Design review of a nanobody against a Treponema head decoration protein

The starting design was a 121-residue nanobody that sat against a head decoration protein from Treponema, using all three CDR loops and part of its framework. A computational model supplied both the structures and the changes in binding, and nothing was measured.

Target sequence, possibly a single domain of the protein: MILGNLGKVKVSETAVVVGENFFTETMPLKDGMKNLFAGTILKMGAGEKLEHLEGTGSEDPIAVLNENIEGESKDTSAVVIVFGRVKREALTFKDGTAVTNAQVEALRKNGIYATKGEK

Starting nanobody sequence: QVQLVESGGGLVQAGGSLRLSCAASGFIEGIVGYWWYRQAPGKEREWVAAIRTVDGRTWYADSVKGRFTISRDNAKNTVYLQMNSLKPEDTAVYYCNVNVELGDEGFEQYWGQGTQVTVSA

Co-folded model of the target and the binder:
Amino acid sequence: MILGNLGKVKVSETAVVVGENFFTETMPLKDGMKNLFAGTILKMGAGEKLEHLEGTGSEDPIAVLNENIEGESKDTSAVVIVFGRVKREALTFKDGTAVTNAQVEALRKNGIYATKGEK
Amino acid sequence: QVQLVESGGGLVQAGGSLRLSCAASGFIEGIVGYWWYRQAPGKEREWVAAIRTVDGRTWYADSVKGRFTISRDNAKNTVYLQMNSLKPEDTAVYYCNVNVELGDEGFEQYWGQGTQVTVSA
């Protein structure tokens, strides 16, 4: 179990992270978002709140959701991964769409390394 | 492969300071971050501080925030842990750890041999 800047967090083997050297933060979410599952990639939006990538242009994902948010987000903060290795196959953007190679590369530039089905 | 050598440990009185070094050699271009861990006798190894290479952002365990500072000298491929206001409970072997991205081959971890820090009352 790795203790980051959020204290003790129990992470199951089916979680998004791979290995023990990762860090999370609690960050506010934009109101009105749905489909917020562990593995959702997120960008910084207006008001310094995280929001979905739309899959258009060169969006800059900076975080990966590390918990499920039931229903529609409202006045909510969530635990997100900001540094570490994540399972590429667990990553989605808006509506559960699988991440693209371009999104994986953008994550890498921000310290989030999405790798395929490897240890 | 990466080799890590820690140095700078020693005996110091409570309230004192020490600076640990972690010198990396080998395939250093793949290093994504440096971690300091410590292990006191009879206890589990615990994380202390980290710095990521992409932008130099740092993280600290709550027990050391405000007292310890991690920093990196890219020219020397060396990471430091400045430890101020030391307490007896900081007594431990301090280990440097790195994760290395190997592209499609995944990640590997490397550990140094450790350096002893002893803080007397």

Numbering is sequential along each chain and follows no antibody scheme. The binder's W35, W47, A50 and W59 gathered around the target's F23, while its Y37 and N97 hydrogen-bonded to the target's N21. In CDR2, R52 bonded to the target's backbone and R57 paired with the target's E25. The binder's V32, E101 and F107 lay against the target's Y113. Each design was compared with the baseline, the best design up to that point.

In this model, A50E left the binder far worse at binding the target. The small CDR2 alanine had rested against the target's F23, and with glutamate there, no reliable bound arrangement emerged. A longer, charged side chain probably fitted badly beside that nonpolar ring, and the starting design remained the baseline.

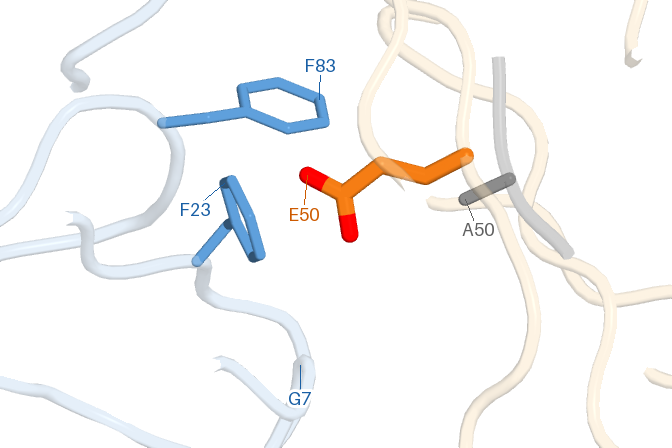
A50E near the target's G7, F23 and F83, with the old side chain gray, the new one orange and target residues blue. In every panel, a dashed line is a polar contact in that particular model; some don't hold up in repeat predictions, and the text doesn't count them.

R52Y was predicted to bind worse than the baseline and was dropped. The CDR2 arginine had hydrogen-bonded to the backbone of the target's V82 and N110 and lain against F83. Tyrosine kept F83, reached G111 and bonded to Y113, but the binder moved, and its R57 traded the salt bridge with the target's E25 for a bond to the N110 backbone. The new contacts apparently did not repay the loss of arginine's multiple hydrogen-bond donors.

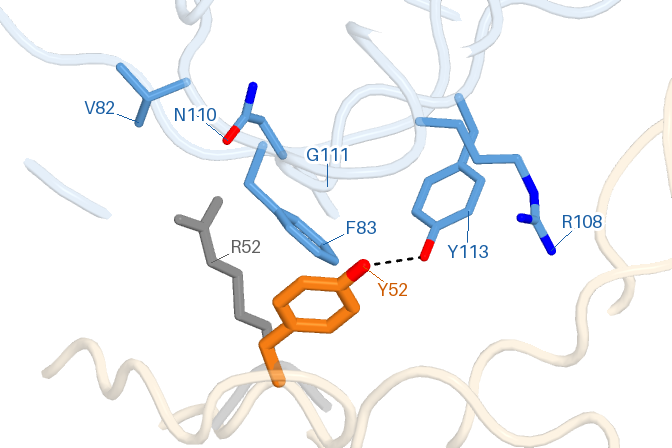
R52Y with the target's V82, F83, N110, G111 and Y113.

For V32P, computed binding fell steeply, and the baseline stood. Both valine and proline touched the target's Y113, so the contacts did not explain the loss. Proline restricts the backbone and lacks an amide hydrogen, which may have disturbed CDR1.

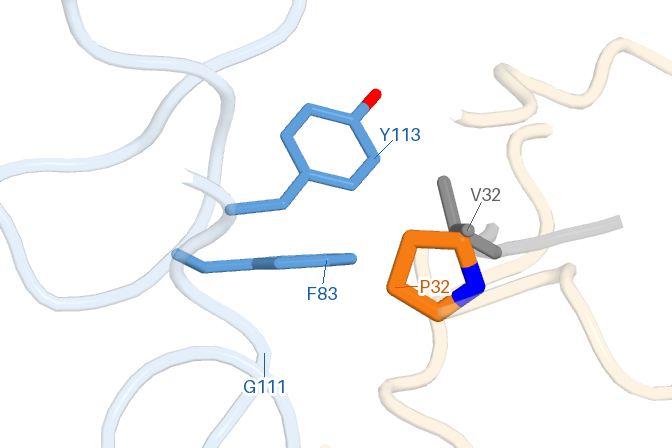
V32P beside the target's F83, G111 and Y113.

With V32G and G106S together, the binder was expected to hold the target far less tightly. No dependable pose was found, and neither replacement was kept. Glycine removed the CDR1 side chain that had met the target's Y113, while serine replaced a CDR3 glycine that only grazed R85. The valine may have mattered, given the proline result, but the two effects could not be separated.

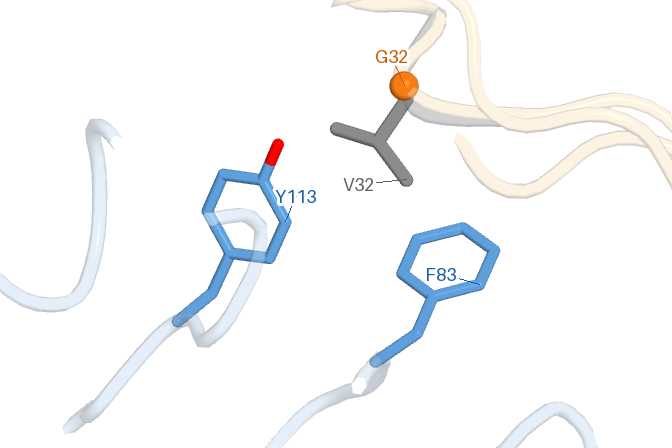
V32G laid onto the earlier design's pose, with the target's F83 and Y113.

Following W59Y, the target was predicted to be bound less well than by the baseline. The CDR2 tryptophan had spanned the target's N5, F23 and F83, whereas tyrosine reached only F23. Although the binder's W35 picked up the target's F22, the broader ring seemed the better cover for this patch, and W59 stayed.

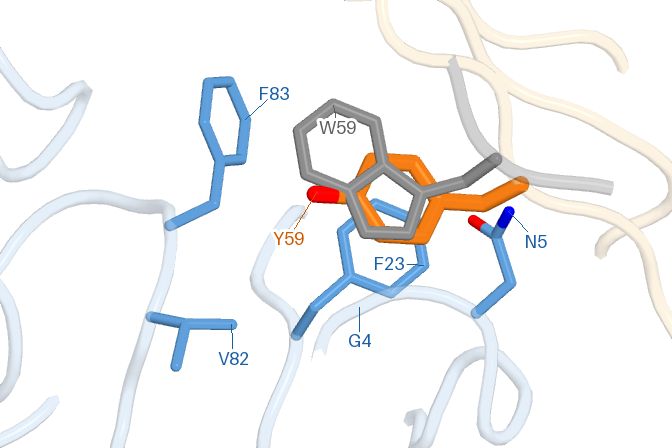
W59Y with the target's N5, F23 and F83.

Modelled binding strength for E101Y was higher than for the baseline. The CDR3 glutamate had lain against the target's R108 and Y113, forming a salt bridge with R108. Tyrosine gave up the bridge but touched both residues and added T115, suggesting that covering this surface was worth more than pairing charges. This design became the baseline.

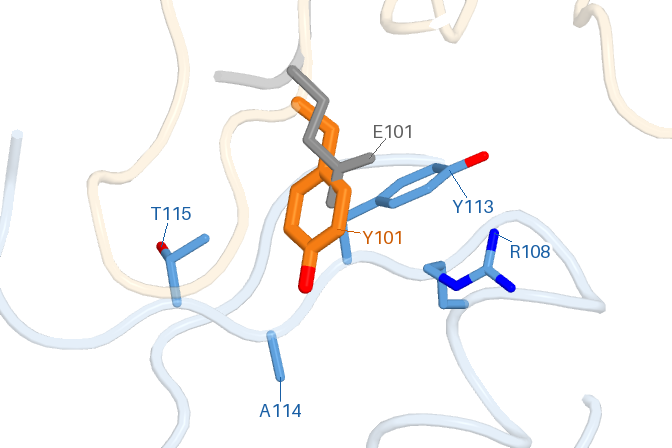
E101Y with the target's R108, Y113 and T115.

In the model, G106D weakened binding and was set aside. The CDR3 glycine had only brushed the target's T115 and K119, and aspartate found no lasting partner. As the binder repositioned, its Y101 bonded to the target's R108, its E105 paired with R88, and its F107 took over T115 from Y101. The loop may have needed glycine's flexibility more than it needed these new contacts.

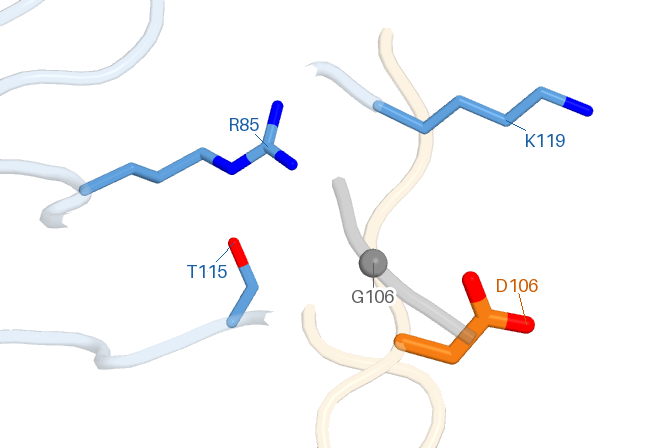
G106D near the target's R85, T115 and K119.

The pair W35F and D104S was predicted to bind better than the baseline. In CDR1, phenylalanine kept tryptophan's contacts with the target's N21, F23 and F83. In CDR3, serine skimmed T115 and K116, where aspartate had skimmed only K116. The binder's N99 also gained a hydrogen bond to the target's N21, perhaps because the smaller ring left it room. Neither replacement was tested alone, so neither could take the credit, and both entered the baseline.

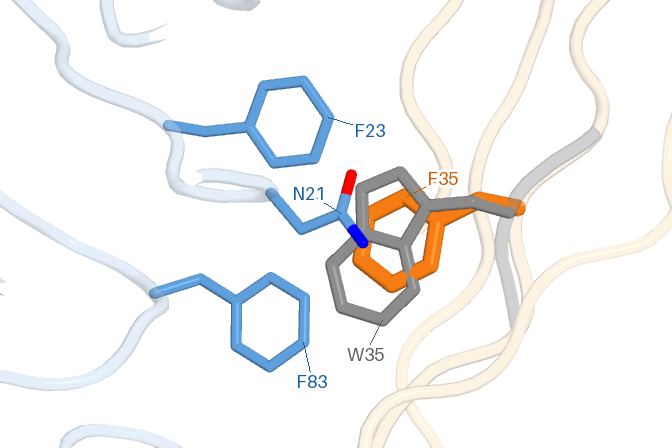
W35F with the target's N21, F23 and F83.

For E105D, computed binding stayed about level, and glutamate was retained. Shortening this CDR3 side chain exchanged a faint contact with the target's K119 for an equally faint one with K116. Either acid seemed acceptable near these lysines.

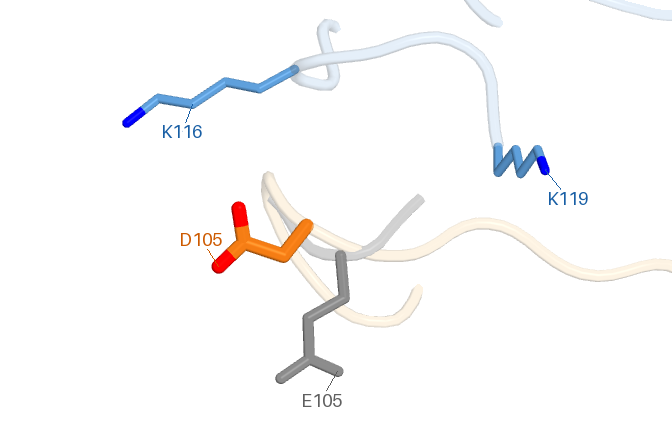
E105D near the target's K116 and K119.

With N97A and Q109N, the binder was expected to bind less tightly, so both were discarded. At the base of CDR3, alanine could not make the asparagine's hydrogen bond to the target's N21. Position 109 went from glancing contact with the target's E20 and N21 to N21 alone. The lost bond was the likelier cause, though it was not isolated.

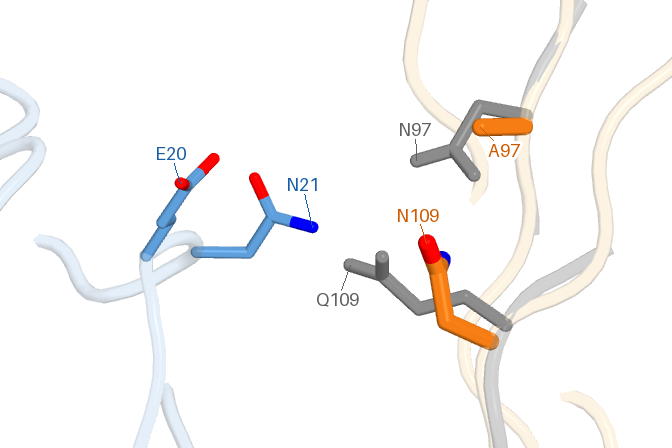
N97A and Q109N with the target's E20 and N21.

Following Y101M, the target was predicted to be bound about as well as by the baseline, which kept its tyrosine. Methionine held on to the target's Y113 and T115 but lost R108, while the binder's E105 gained a hydrogen bond to the target's K116 backbone. An aromatic ring thus seemed optional here, provided a large, uncharged side chain covered Y113 and T115.

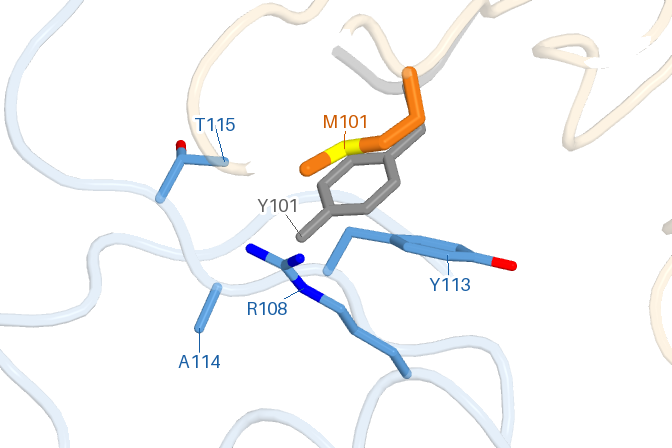
Y101M with the target's R108, Y113 and T115.

Modelled binding strength for G103D was roughly level with the baseline, and the replacement was not adopted. Glycine and aspartate alike only grazed the target's T115. This CDR3 position apparently tolerated an acid, unlike nearby position 106.

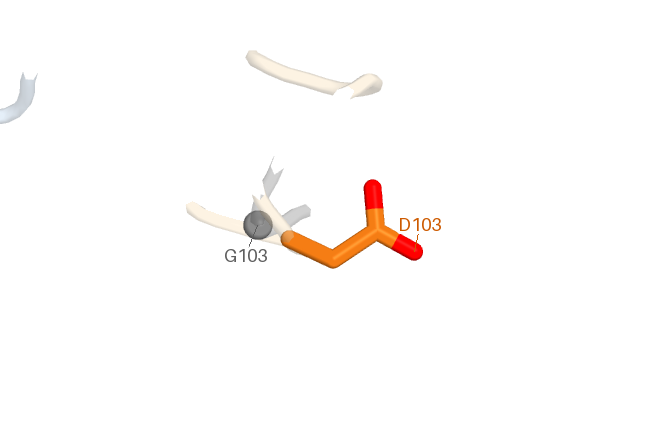
G103D, with no target residue close enough to be drawn.

In this model, Q109D left the binder better at binding the target, and it joined the baseline. The CDR3 glutamine had lightly touched the target's E20 and N21, and aspartate lightly touched only N21. Such slight contacts did not account for the gain.

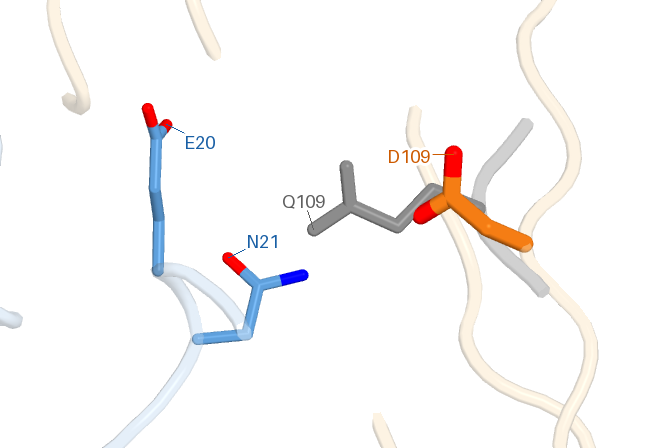
Q109D near the target's E20 and N21.

A50L with F107I was predicted to bind far worse than the baseline, and neither was carried forward. The binder's A50 had met the target's F23, and its F107 had covered R85, Y113 and T115, but the variant could not be placed with any certainty. Leucine may have crowded position 50, as glutamate may have done earlier, or isoleucine may have been a poor substitute for the flat CDR3 ring.

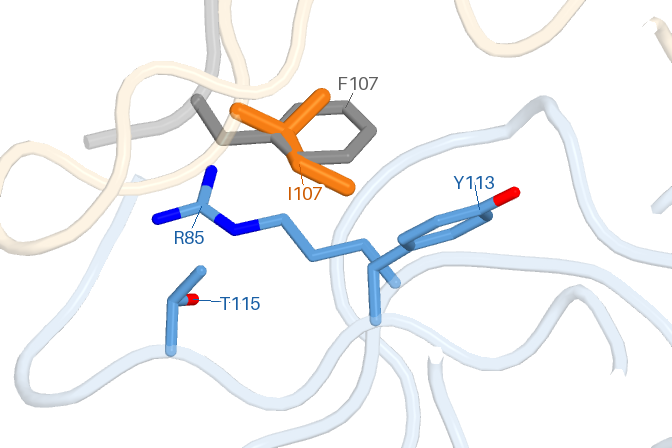
F107I laid onto the earlier design's pose, with the target's R85, Y113 and T115.

For F35I, computed binding dropped sharply, and phenylalanine stayed. Isoleucine still met the target's N21 and F23 but no longer reached F83. The binder's V32 and W59 gained contacts with the target's F83 and V82, respectively, while its E105 lost a salt bridge to K116 and its F107 lost T115. Since tryptophan and phenylalanine had both reached F83, position 35 seemed to need an aromatic ring.

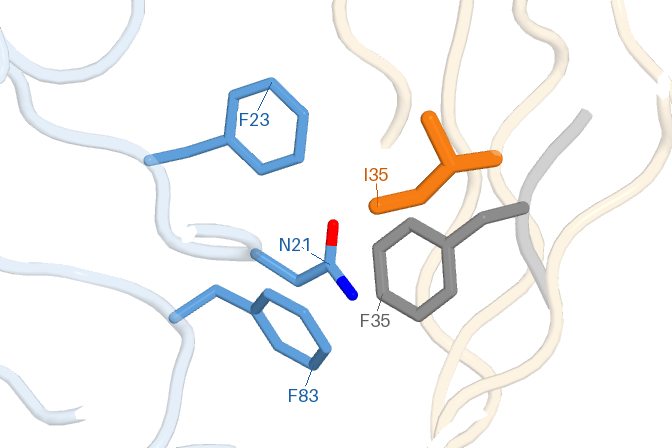
F35I with the target's N21, F23 and F83.

With F35V and F107E, the binder was expected to bind far less tightly, and the baseline was unchanged. No trustworthy pose emerged once both rings were gone, one from the target's N21, F23 and F83 and the other from its R85, Y113 and T115. Given the isoleucine result, valine might have been enough to cause the loss, so the effect of glutamate near R85 remained unknown.

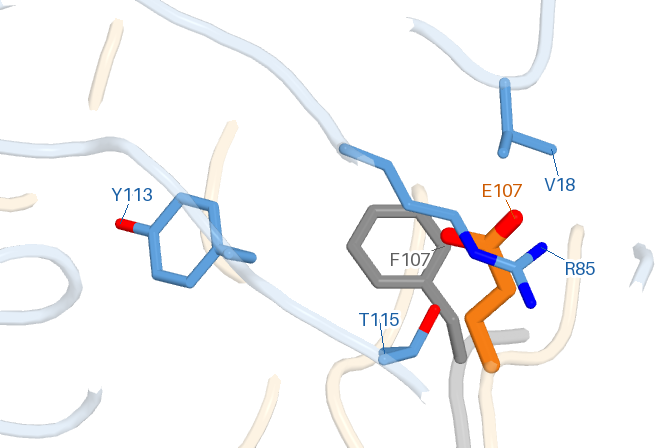
F107E laid onto the earlier design's pose, with the target's V18, R85, Y113 and T115.

The best design overall carried W35F, E101Y, D104S and Q109D. It was predicted to bind far better than the start, with a confidently modelled interface. That interface also included a backbone hydrogen bond from the binder's S104 to the target's K116, and contacts from framework R45 to the target's K10 and E20.

Final nanobody sequence: QVQLVESGGGLVQAGGSLRLSCAASGFIEGIVGYFWYRQAPGKEREWVAAIRTVDGRTWYADSVKGRFTISRDNAKNTVYLQMNSLKPEDTAVYYCNVNVYLGSEGFEDYWGQGTQVTVSA

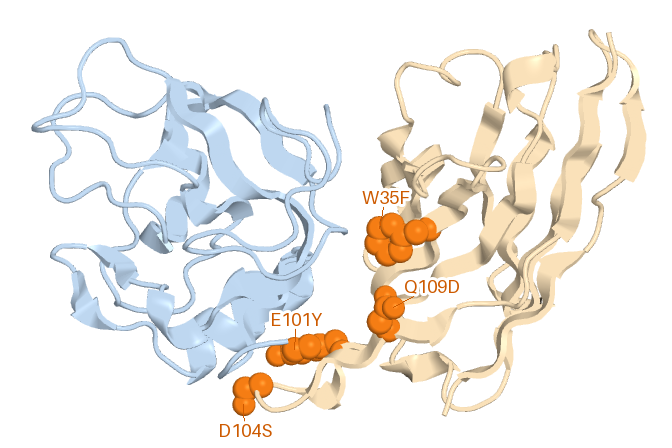
The whole final complex, with the target pale blue, the binder pale orange and the side chains that differ from the start as orange spheres.

Overall, the predictions favored aromatic cover for the target's F23 and F83, from phenylalanine at binder position 35 and tryptophan at 59, with a small alanine at 50 and arginine at 52 to bond with the target's backbone. Around the target's Y113 and T115, they favored valine at binder position 32 and tyrosine or methionine at 101. F107 belonged to this patch too, though it was never replaced alone. The target's N21 appeared to suit hydrogen-bonding partners at binder positions 37, 97 and 99, and aspartate was preferred to glutamine at nearby 109. The predictions counselled against glutamate at 50, proline at 32, aspartate at 106, tyrosine at 52 or 59, and a branched aliphatic side chain in place of the ring at 35.